# Side-chain swaps in a minibinder against an archaeal DUF4443 protein

The target was a DUF4443 domain-containing protein from Archaea.

Target sequence: MTPLQLLNALVLVEREGPVGRRALSETLQLNDGVVRGLLERLAASKMALVTVKGVQLSKMGKESLRKLLRQLSIKKIISLEQSDLVPTNSAMGVHATKLYRPGMTGIVQRDEAIKAGAEGSITVAVLGKKLVIPPDNKSIAELAPKENARLRSELEPTDKDLIIIGFGKDPGRALAGALAAVLSLQKA

Starting binder sequence: MTYAQLLELLLRAFKIPFDLIQFFGGDYDIYYDDENNKKIADFKNPDGEKFRIIYDMDTKDVEVIVRD

This is the structural model for those sequences.
């Protein structure tokens, strides 16, 4: 297991909890014994709760994850099923605050998303009040007006923010790709 | 963001520095620095990169260092 896979697991437990161990293992593409061991350690430390319906983060675990995501400049993560912007049915949007830099193309982000198991990612930049795709800065409002409306409504993004849309075979791979792409923007 | 930087943030946030190390690498040593009251874990990830986790038993701080 890598640190990125641990982050992905924590986000999935928060979003999908209460969640079964087998479903989590399949989504993460991790050995069932590894996921069981992880969940047991999180429960022993009171970061997760094991219930009849499955595993969810405790109040303490949720707060720890929220602080961690904020340190990573991640404000919100949303599901973008059947998005007009992507070729797959499964997509996940990660709202990253103030990570836009002039000259970015999104290619590094796409490559990192693919390494993490996605089919790709799209980097959406907020420039002024417009959602655009660098470097040509094509308008999302023109390309996919319904998706433009959804992104604005659910994320309320502001100037110099990014929205990283990971996409792939299933929501877990899409999320892993989007998270990997955001992490590629963080300076060493 | 580096492997060490993300791991440090995760271990610090979830306060379980040594319970998870077996999931990140199989070749590891855990020992105690009793002069400085620190618990230390040295491990190698699957890519052969070497790391040290330093847990301060007094402050509960976690640090992850790249080793050579």
């Amino acid at each position: 297991m890598t640190p990125l896979q641990l982050l992905n697991a924590l986000v999935l437990v928060e979003r999908e909890g209460p969640v079964g161990r087998r479903a989590l293992s399949e989504t993460l593409q991790l050995n069932d014994g590894v996921v069981r061991g992880l969940l047991e350690r999180l429960a022993a430390s009171k970061m997760a709760l094991v219930t009849v319906k499955g595993v969810q983060l405790s109040k303490m675990g949720k707060e720890s994850l929220r602080k961690l995501l904020r340190q990573l400049s991640i404000k919100k993560i949303i599901s973008l099923e059947q998005s007009d912007l992507v070729p797959t049915n499964s997509a996940m949007g990660v709202h990253a605050t103030k990570l836009y830099r002039p000259g970015m193309t999104g290619i590094v982000q796409r490559d990192e998303a693919i390494k993490a198991g996605a089919e790709g990612s799209i980097t959406v930049a907020v420039l002024g009040k417009k959602l655009v795709i660098p470097p040509d800065n094509k308008s999302i409002a023109e390309l996919a007006p319904k998706e433009n409306a959804r992104l604005r409504s659910e994320l309320e993004p502001t100037d110099k923010d990014l929205i990283i849309i990971g996409f792939g075979k299933d929501p877990g791979r899409a999320l892993a790709g989007a998270l990997a792409a955001v992490l590629s923007l963080q300076k060493a | 963001m580096t492997y060490a930087q993300l791991l440090e943030l995760l271990l610090r946030a979830f306060k379980i520095p040594f319970d998870l190390i077996q999931f990140f690498g199989g070749d590891y040593d855990i020992y105690y620095d009793d002069e400085n009251n620190k618990k230390i874990a040295d491990f190698k990830n699957p890519d052969g990169e070497k790391f040290r986790i330093i847990y301060d038993m007094d402050t509960k701080d976690v640090e992850v260092i790249v080793r050579d």

None of these binders was made or assayed, so every structure and outcome is a computed prediction.

## Trial 1: glutamate in place of Leu9 and Leu20, tyrosine in place of Leu10, leucine in place of Phe23

In the binder's first helix, Leu9 and Leu10 lay against target Leu68, and Leu10 also met target Pro3, Leu6 and Leu7. In its second, Leu20 grazed the target, while Phe23 covered target Met1, Val34, Gly37 and Leu38. The variant ranked far lower than the starting design, which remained the current lead. No reliable binding mode emerged. Charges near hydrophobic surface may have hurt, but no single swap could be blamed.

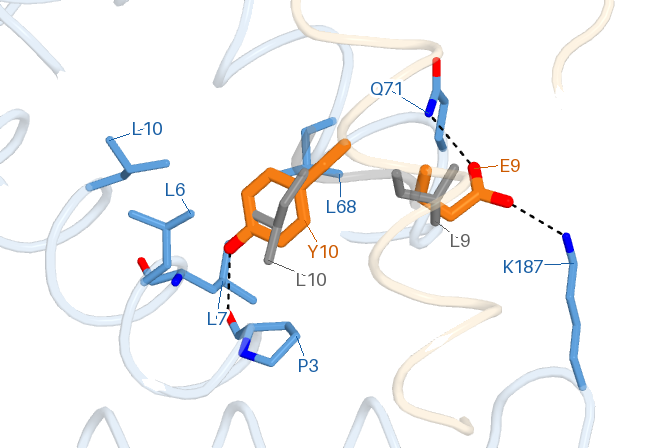
Tyrosine in place of Leu10 and glutamate in place of Leu9 near target Pro3, Leu6, Leu7 and Leu68, with old side chains gray, new ones orange and target residues blue. These views use one predicted model apiece and draw its polar contacts as dashes; the text follows the consensus of the predictions, so the two can differ.

## Trial 2: serine in place of Thr2, glutamate in place of Tyr3, leucine in place of Asp19, lysine in place of Asp47

Binder Thr2 brushed target Ala188, Tyr3 rested on target Pro3, and Asp19 adjoined target Arg41; Asp47 had no lasting contact. These swaps were predicted to be deleterious. Glu3 still met Pro3, and Leu19 hydrogen-bonded to Arg41 through its backbone. Losing a ring over the proline, or an acid beside the arginine, might have been the cost.

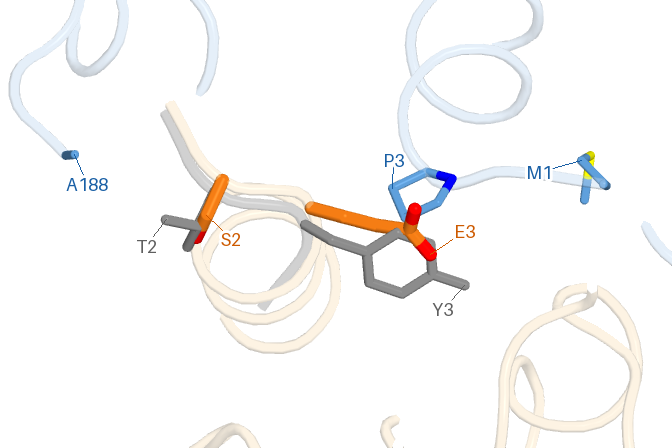
Glutamate in place of Tyr3 and serine in place of Thr2, near target Met1, Pro3 and Ala188.

## Trial 3: histidine in place of Phe23, valine in place of Phe24

Both binder rings touched target Met1, with Phe24 also covering target Thr2, Pro3 and Leu6. The pair was expected to reduce affinity sharply. His23 hydrogen-bonded to the backbone of target Gly37 but lost Met1, which Val24 only skimmed. The new bond probably could not repay the lost hydrophobic burial.

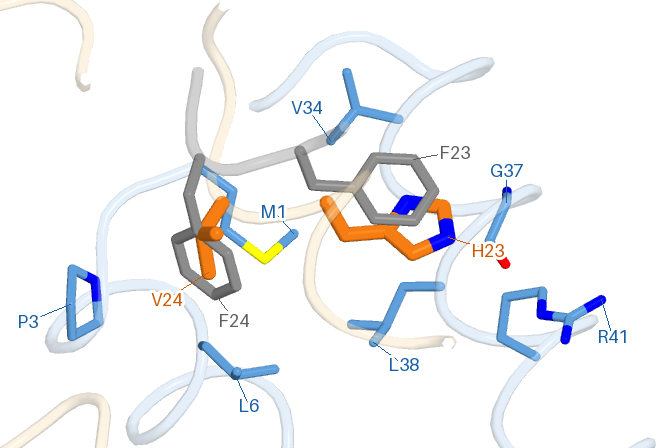
Histidine in place of Phe23 and valine in place of Phe24, near target Met1, Pro3, Gly37 and Leu38.

## Trial 4: alanine in place of Leu6

Binder Leu6, in the first helix, nestled against target Pro3 and Leu4. This lone swap ranked much worse. Alanine reached only Pro3, and binder Phe24 lost target Met1, suggesting that leucine both filled space and steadied the surrounding interface.

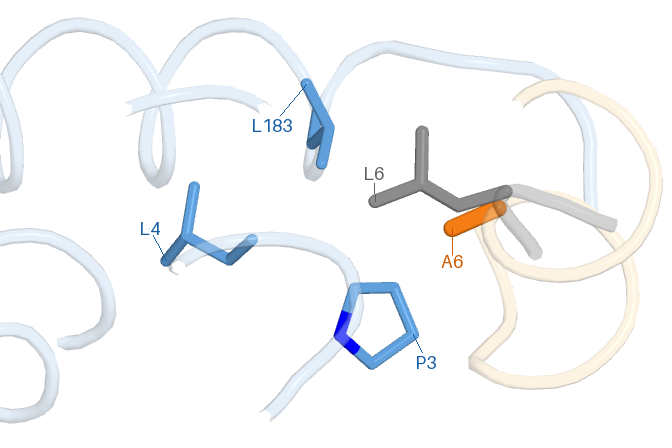
Alanine in place of Leu6, near target Pro3, Leu4 and Leu183.

## Trial 5: leucine in place of Phe23

Besides its nonpolar contacts, binder Phe23 shared a backbone hydrogen bond with target Met1. Leucine ranked higher, and the variant became the current lead. It kept that bond and traded target Val34 for Arg41, to which binder Asp19 and Gln22 gained hydrogen bonds. The smaller hydrophobic side chain perhaps let the second helix settle more favorably.

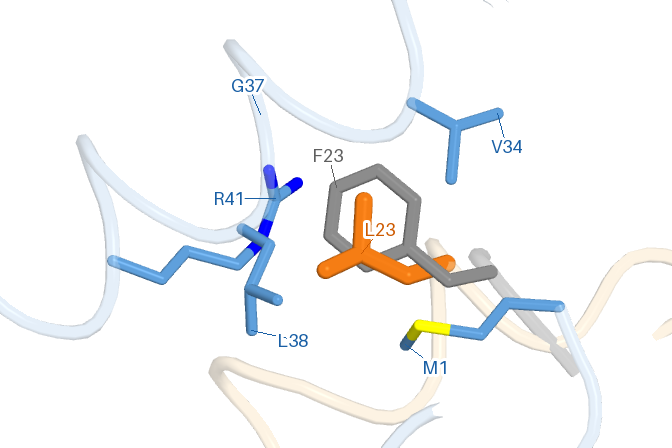
Leucine in place of Phe23, among target Met1, Val34, Gly37, Leu38 and Arg41.

## Trial 6: methionine in place of Phe14, proline in place of Lys15, glutamate in place of Gln22 and Asp47

In the loop between the binder's helices, Phe14 touched target Leu10 and Met47. Gln22 hydrogen-bonded to target Arg41, while Lys15 and Asp47 had no stable partner. The combination was predicted to be beneficial, and all four swaps entered the current lead. Met14 preserved the old contacts, Pro15 reached target Ser45 and Met47, and Glu22 formed a salt bridge with Arg41. Either the added loop packing or the charge pairing could have helped.

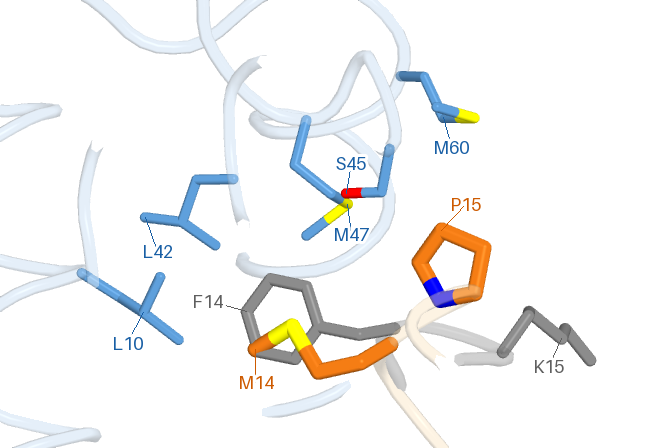
Methionine in place of Phe14 and proline in place of Lys15, near target Leu10, Ser45 and Met47.

## Trial 7: alanine in place of Leu7, isoleucine in place of Leu9 and Pro15, methionine in place of Phe24

Binder Leu7 and Phe24 flanked target Pro3, Leu9 now met target Leu72, and Pro15 lay on target Ser45 and Met47. The design ranked far worse. It could not be placed confidently on the target, leaving the cause unresolved, although all the new residues were hydrophobic and so shape may have mattered.

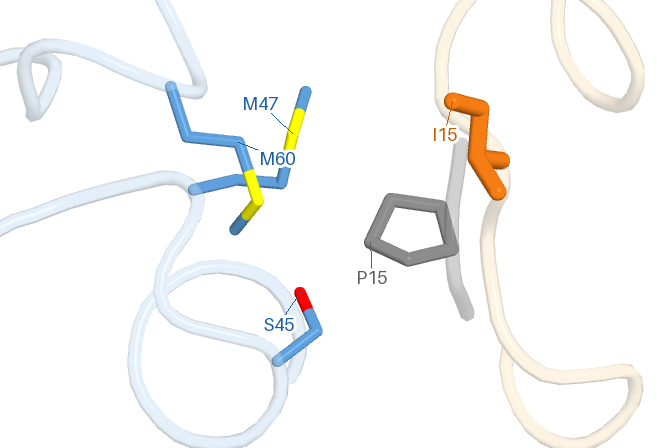
Isoleucine in place of Pro15 near target Ser45, Met47 and Met60, with the variant laid onto the earlier design's pose.

## Trial 8: phenylalanine in place of Leu10

Binder Leu10 sat against target Pro3, Leu6 and Leu7. A large reduction in affinity was predicted. The ring added target Leu10 and Leu68, but binder Leu7, Asp19 and Leu23 each lost a contact. Extra bulk here probably disturbed the seating of both helices, which would also fit the earlier result with tyrosine.

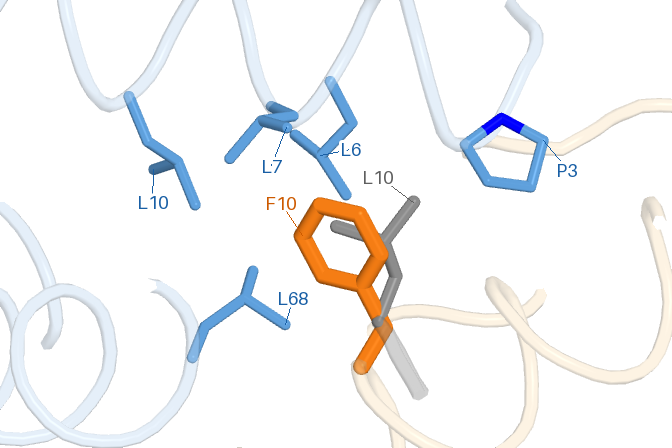
Phenylalanine in place of Leu10, among target Pro3, Leu6, Leu7, Leu10 and Leu68.

## Trial 9: valine in place of Ile16 and Ala41

Binder Ile16 leaned on target Ser45 from the loop, whereas Ala41, in a strand, made no steady contact. The pair ranked lower. Val16 scarcely reached Ser45, so shortening this side chain may have loosened the fit, though an effect of Val41 on the binder's fold remained possible.

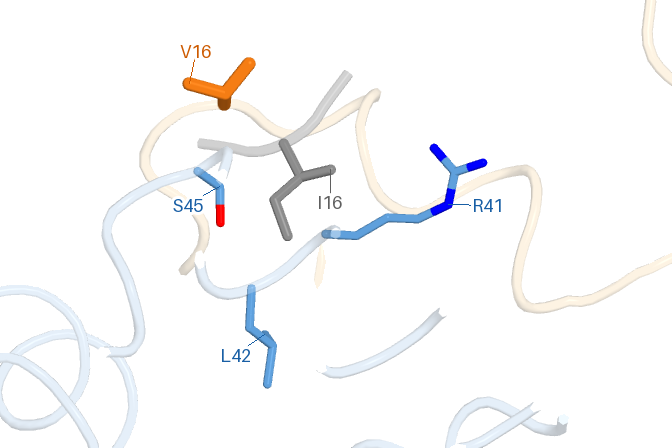
Valine in place of Ile16, near target Arg41, Leu42 and Ser45.

## Trial 10: phenylalanine in place of Leu20, glutamate in place of Met57

Binder Leu20 now touched target Arg41, while Met57, in a loop, had no regular target partner. The swaps were expected to enhance affinity, and both joined the current lead. Phe20 extended to target Leu42, and binder Phe24 regained target Leu6. Fuller hydrophobic packing was the likelier explanation, since Glu57 did not engage the target, but the swaps were not separated.

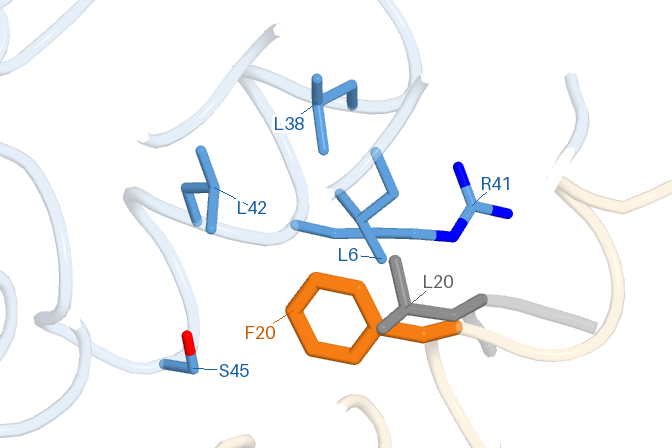
Phenylalanine in place of Leu20, near target Leu38, Arg41 and Leu42.

## Trial 11: isoleucine in place of Leu6, valine in place of Leu9, asparagine in place of Met14, aspartate in place of Pro15

Binder Leu6 contacted target Pro3, Leu4 and Leu183, and Leu9 only skirted the target. Met14 and Pro15 shared target Met47. This set was predicted to be strongly deleterious. The binder shifted, its newly polar loop residues disengaged, and its Met1 lost backbone hydrogen bonds to target Leu183 and Gln186. Both the loop's polarity and the altered helix side chains could have contributed.

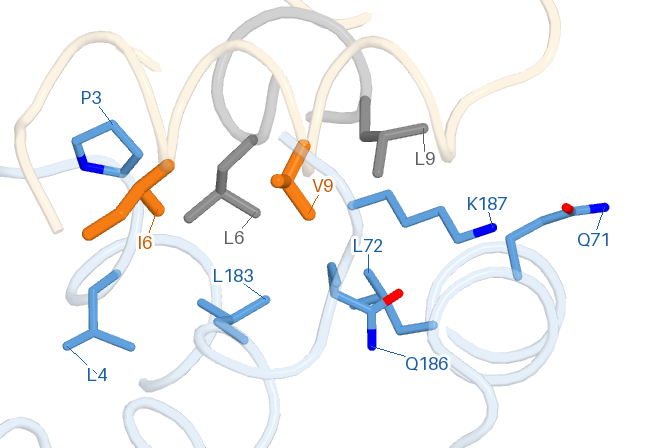
Isoleucine in place of Leu6 and valine in place of Leu9, near target Pro3, Leu4, Leu183 and Gln186.

## Trial 12: isoleucine in place of Gln5 and Leu23

Binder Gln5 hydrogen-bonded to the backbone of target Lys187, and Leu23 spanned target Met1, Gly37, Leu38 and Arg41. The variant fell far lower in rank. Ile5 could not make that bond, Ile23 left Gly37 and Leu38, and binder Met1 again lost its backbone bonds. Either the missing amide or branching nearer the backbone may have been responsible.

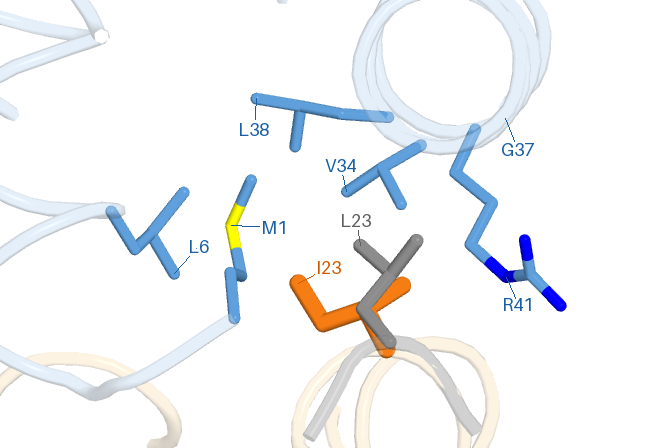
Isoleucine in place of Leu23, near target Met1, Leu6, Gly37, Leu38 and Arg41.

## Trial 13: alanine in place of Met1, isoleucine in place of Leu6

Binder Met1 lay against target Leu72, Leu183 and Gln186, and Leu6 bridged target Pro3, Leu4 and Leu183. Affinity was expected to drop substantially. Ala1 kept only its Leu183 contact, without the backbone bonds, and Ile6 lost Leu4. Methionine's reach and leucine's shape may both have helped anchor this end.

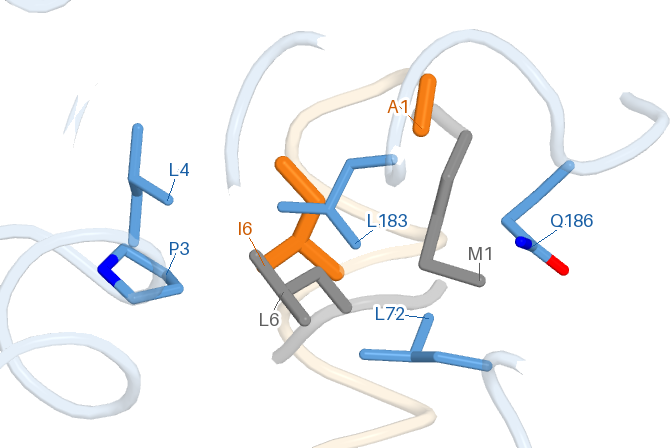
Alanine in place of Met1 and isoleucine in place of Leu6, near target Leu4, Leu72, Leu183 and Gln186.

## Trial 14: lysine in place of Tyr3, arginine in place of Leu6, glutamine in place of Leu7, leucine in place of Phe24

All four original binder residues surrounded target Pro3. The design ranked much worse. It bound in a different modelled orientation, with Lys3 disengaged and Arg6 forming a salt bridge to target Glu112. Polar side chains were probably poor substitutes around the nonpolar proline.

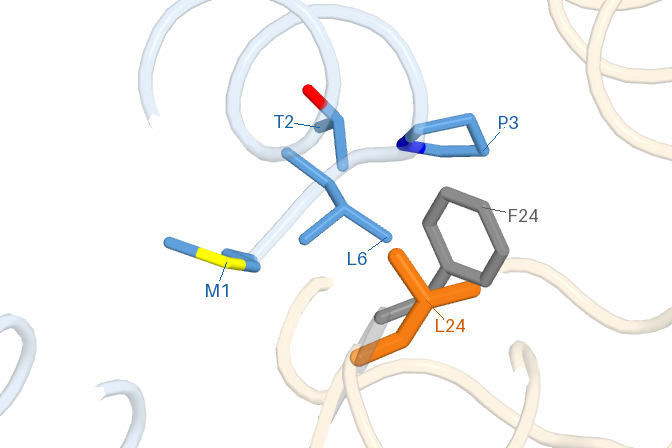
Leucine in place of Phe24 near target Met1, Thr2, Pro3 and Leu6, with the old binder laid onto the new pose.

## Trial 15: tyrosine in place of Phe20

Binder Phe20 rested on target Arg41 and Leu42. The swap was predicted to be neutral and was not adopted. Tyrosine added contact with target Leu38 and hydrogen bonds to target Ser45 and the Arg41 backbone. The cost of stripping water from its hydroxyl may have offset those gains.

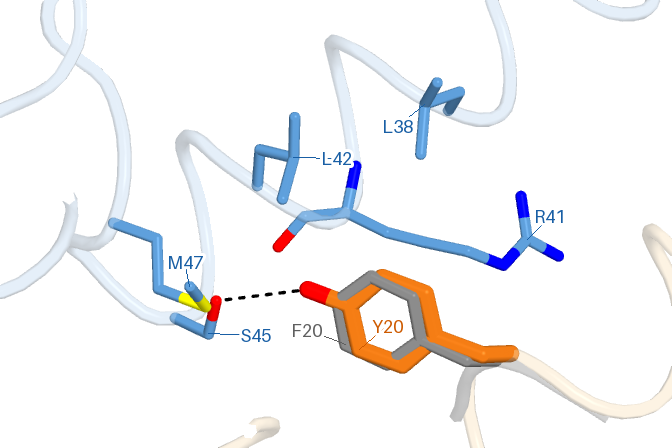
Tyrosine in place of Phe20, near target Leu38, Arg41, Leu42 and Ser45.

## The final design and the target's preferences

The best design came from trial 10 and carried the swaps of trials 5, 6 and 10. It ranked far higher than the start, with a confidently predicted interface.

Final binder sequence: MTYAQLLELLLRAMPIPFDFIELFGGDYDIYYDDENNKKIADFKNPEGEKFRIIYDEDTKDVEVIVRD

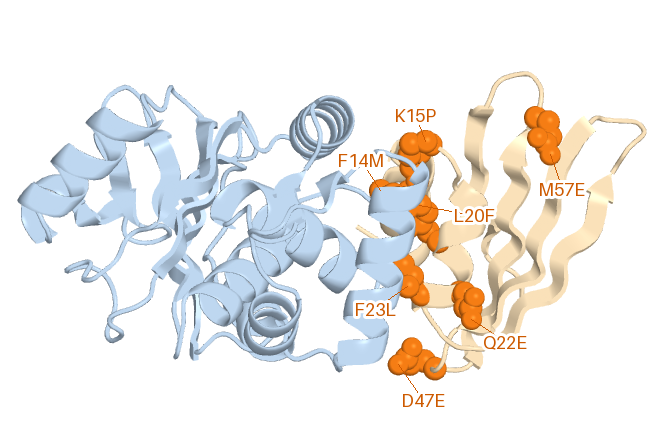
The whole final complex, with the target pale blue, the binder pale orange and side chains that differ from the start as orange spheres.

The predictions favored a closely fitted hydrophobic collar around target Pro3, built from binder Tyr3, Leu6, Leu7, Leu10 and Phe24. Single swaps gave the clearest evidence: leucine was preferred to alanine at binder position 6, and to phenylalanine at positions 10 and 23. Position 20 accepted phenylalanine and tyrosine about equally.

Combined swaps more tentatively supported a long nonpolar residue at binder position 1 against target Leu72 and Leu183, and glutamine at 5 to bond with the target's backbone. They also favored nonpolar loop residues at 14 to 16 along target Ser45 and Met47, and an acid at 22 facing target Arg41.

The changes to avoid, on these predictions, were polar or much smaller residues in the collar, extra bulk at position 10, and probably isoleucine at 6 or 23. Added contacts or hydrogen bonds did not by themselves raise a design's rank.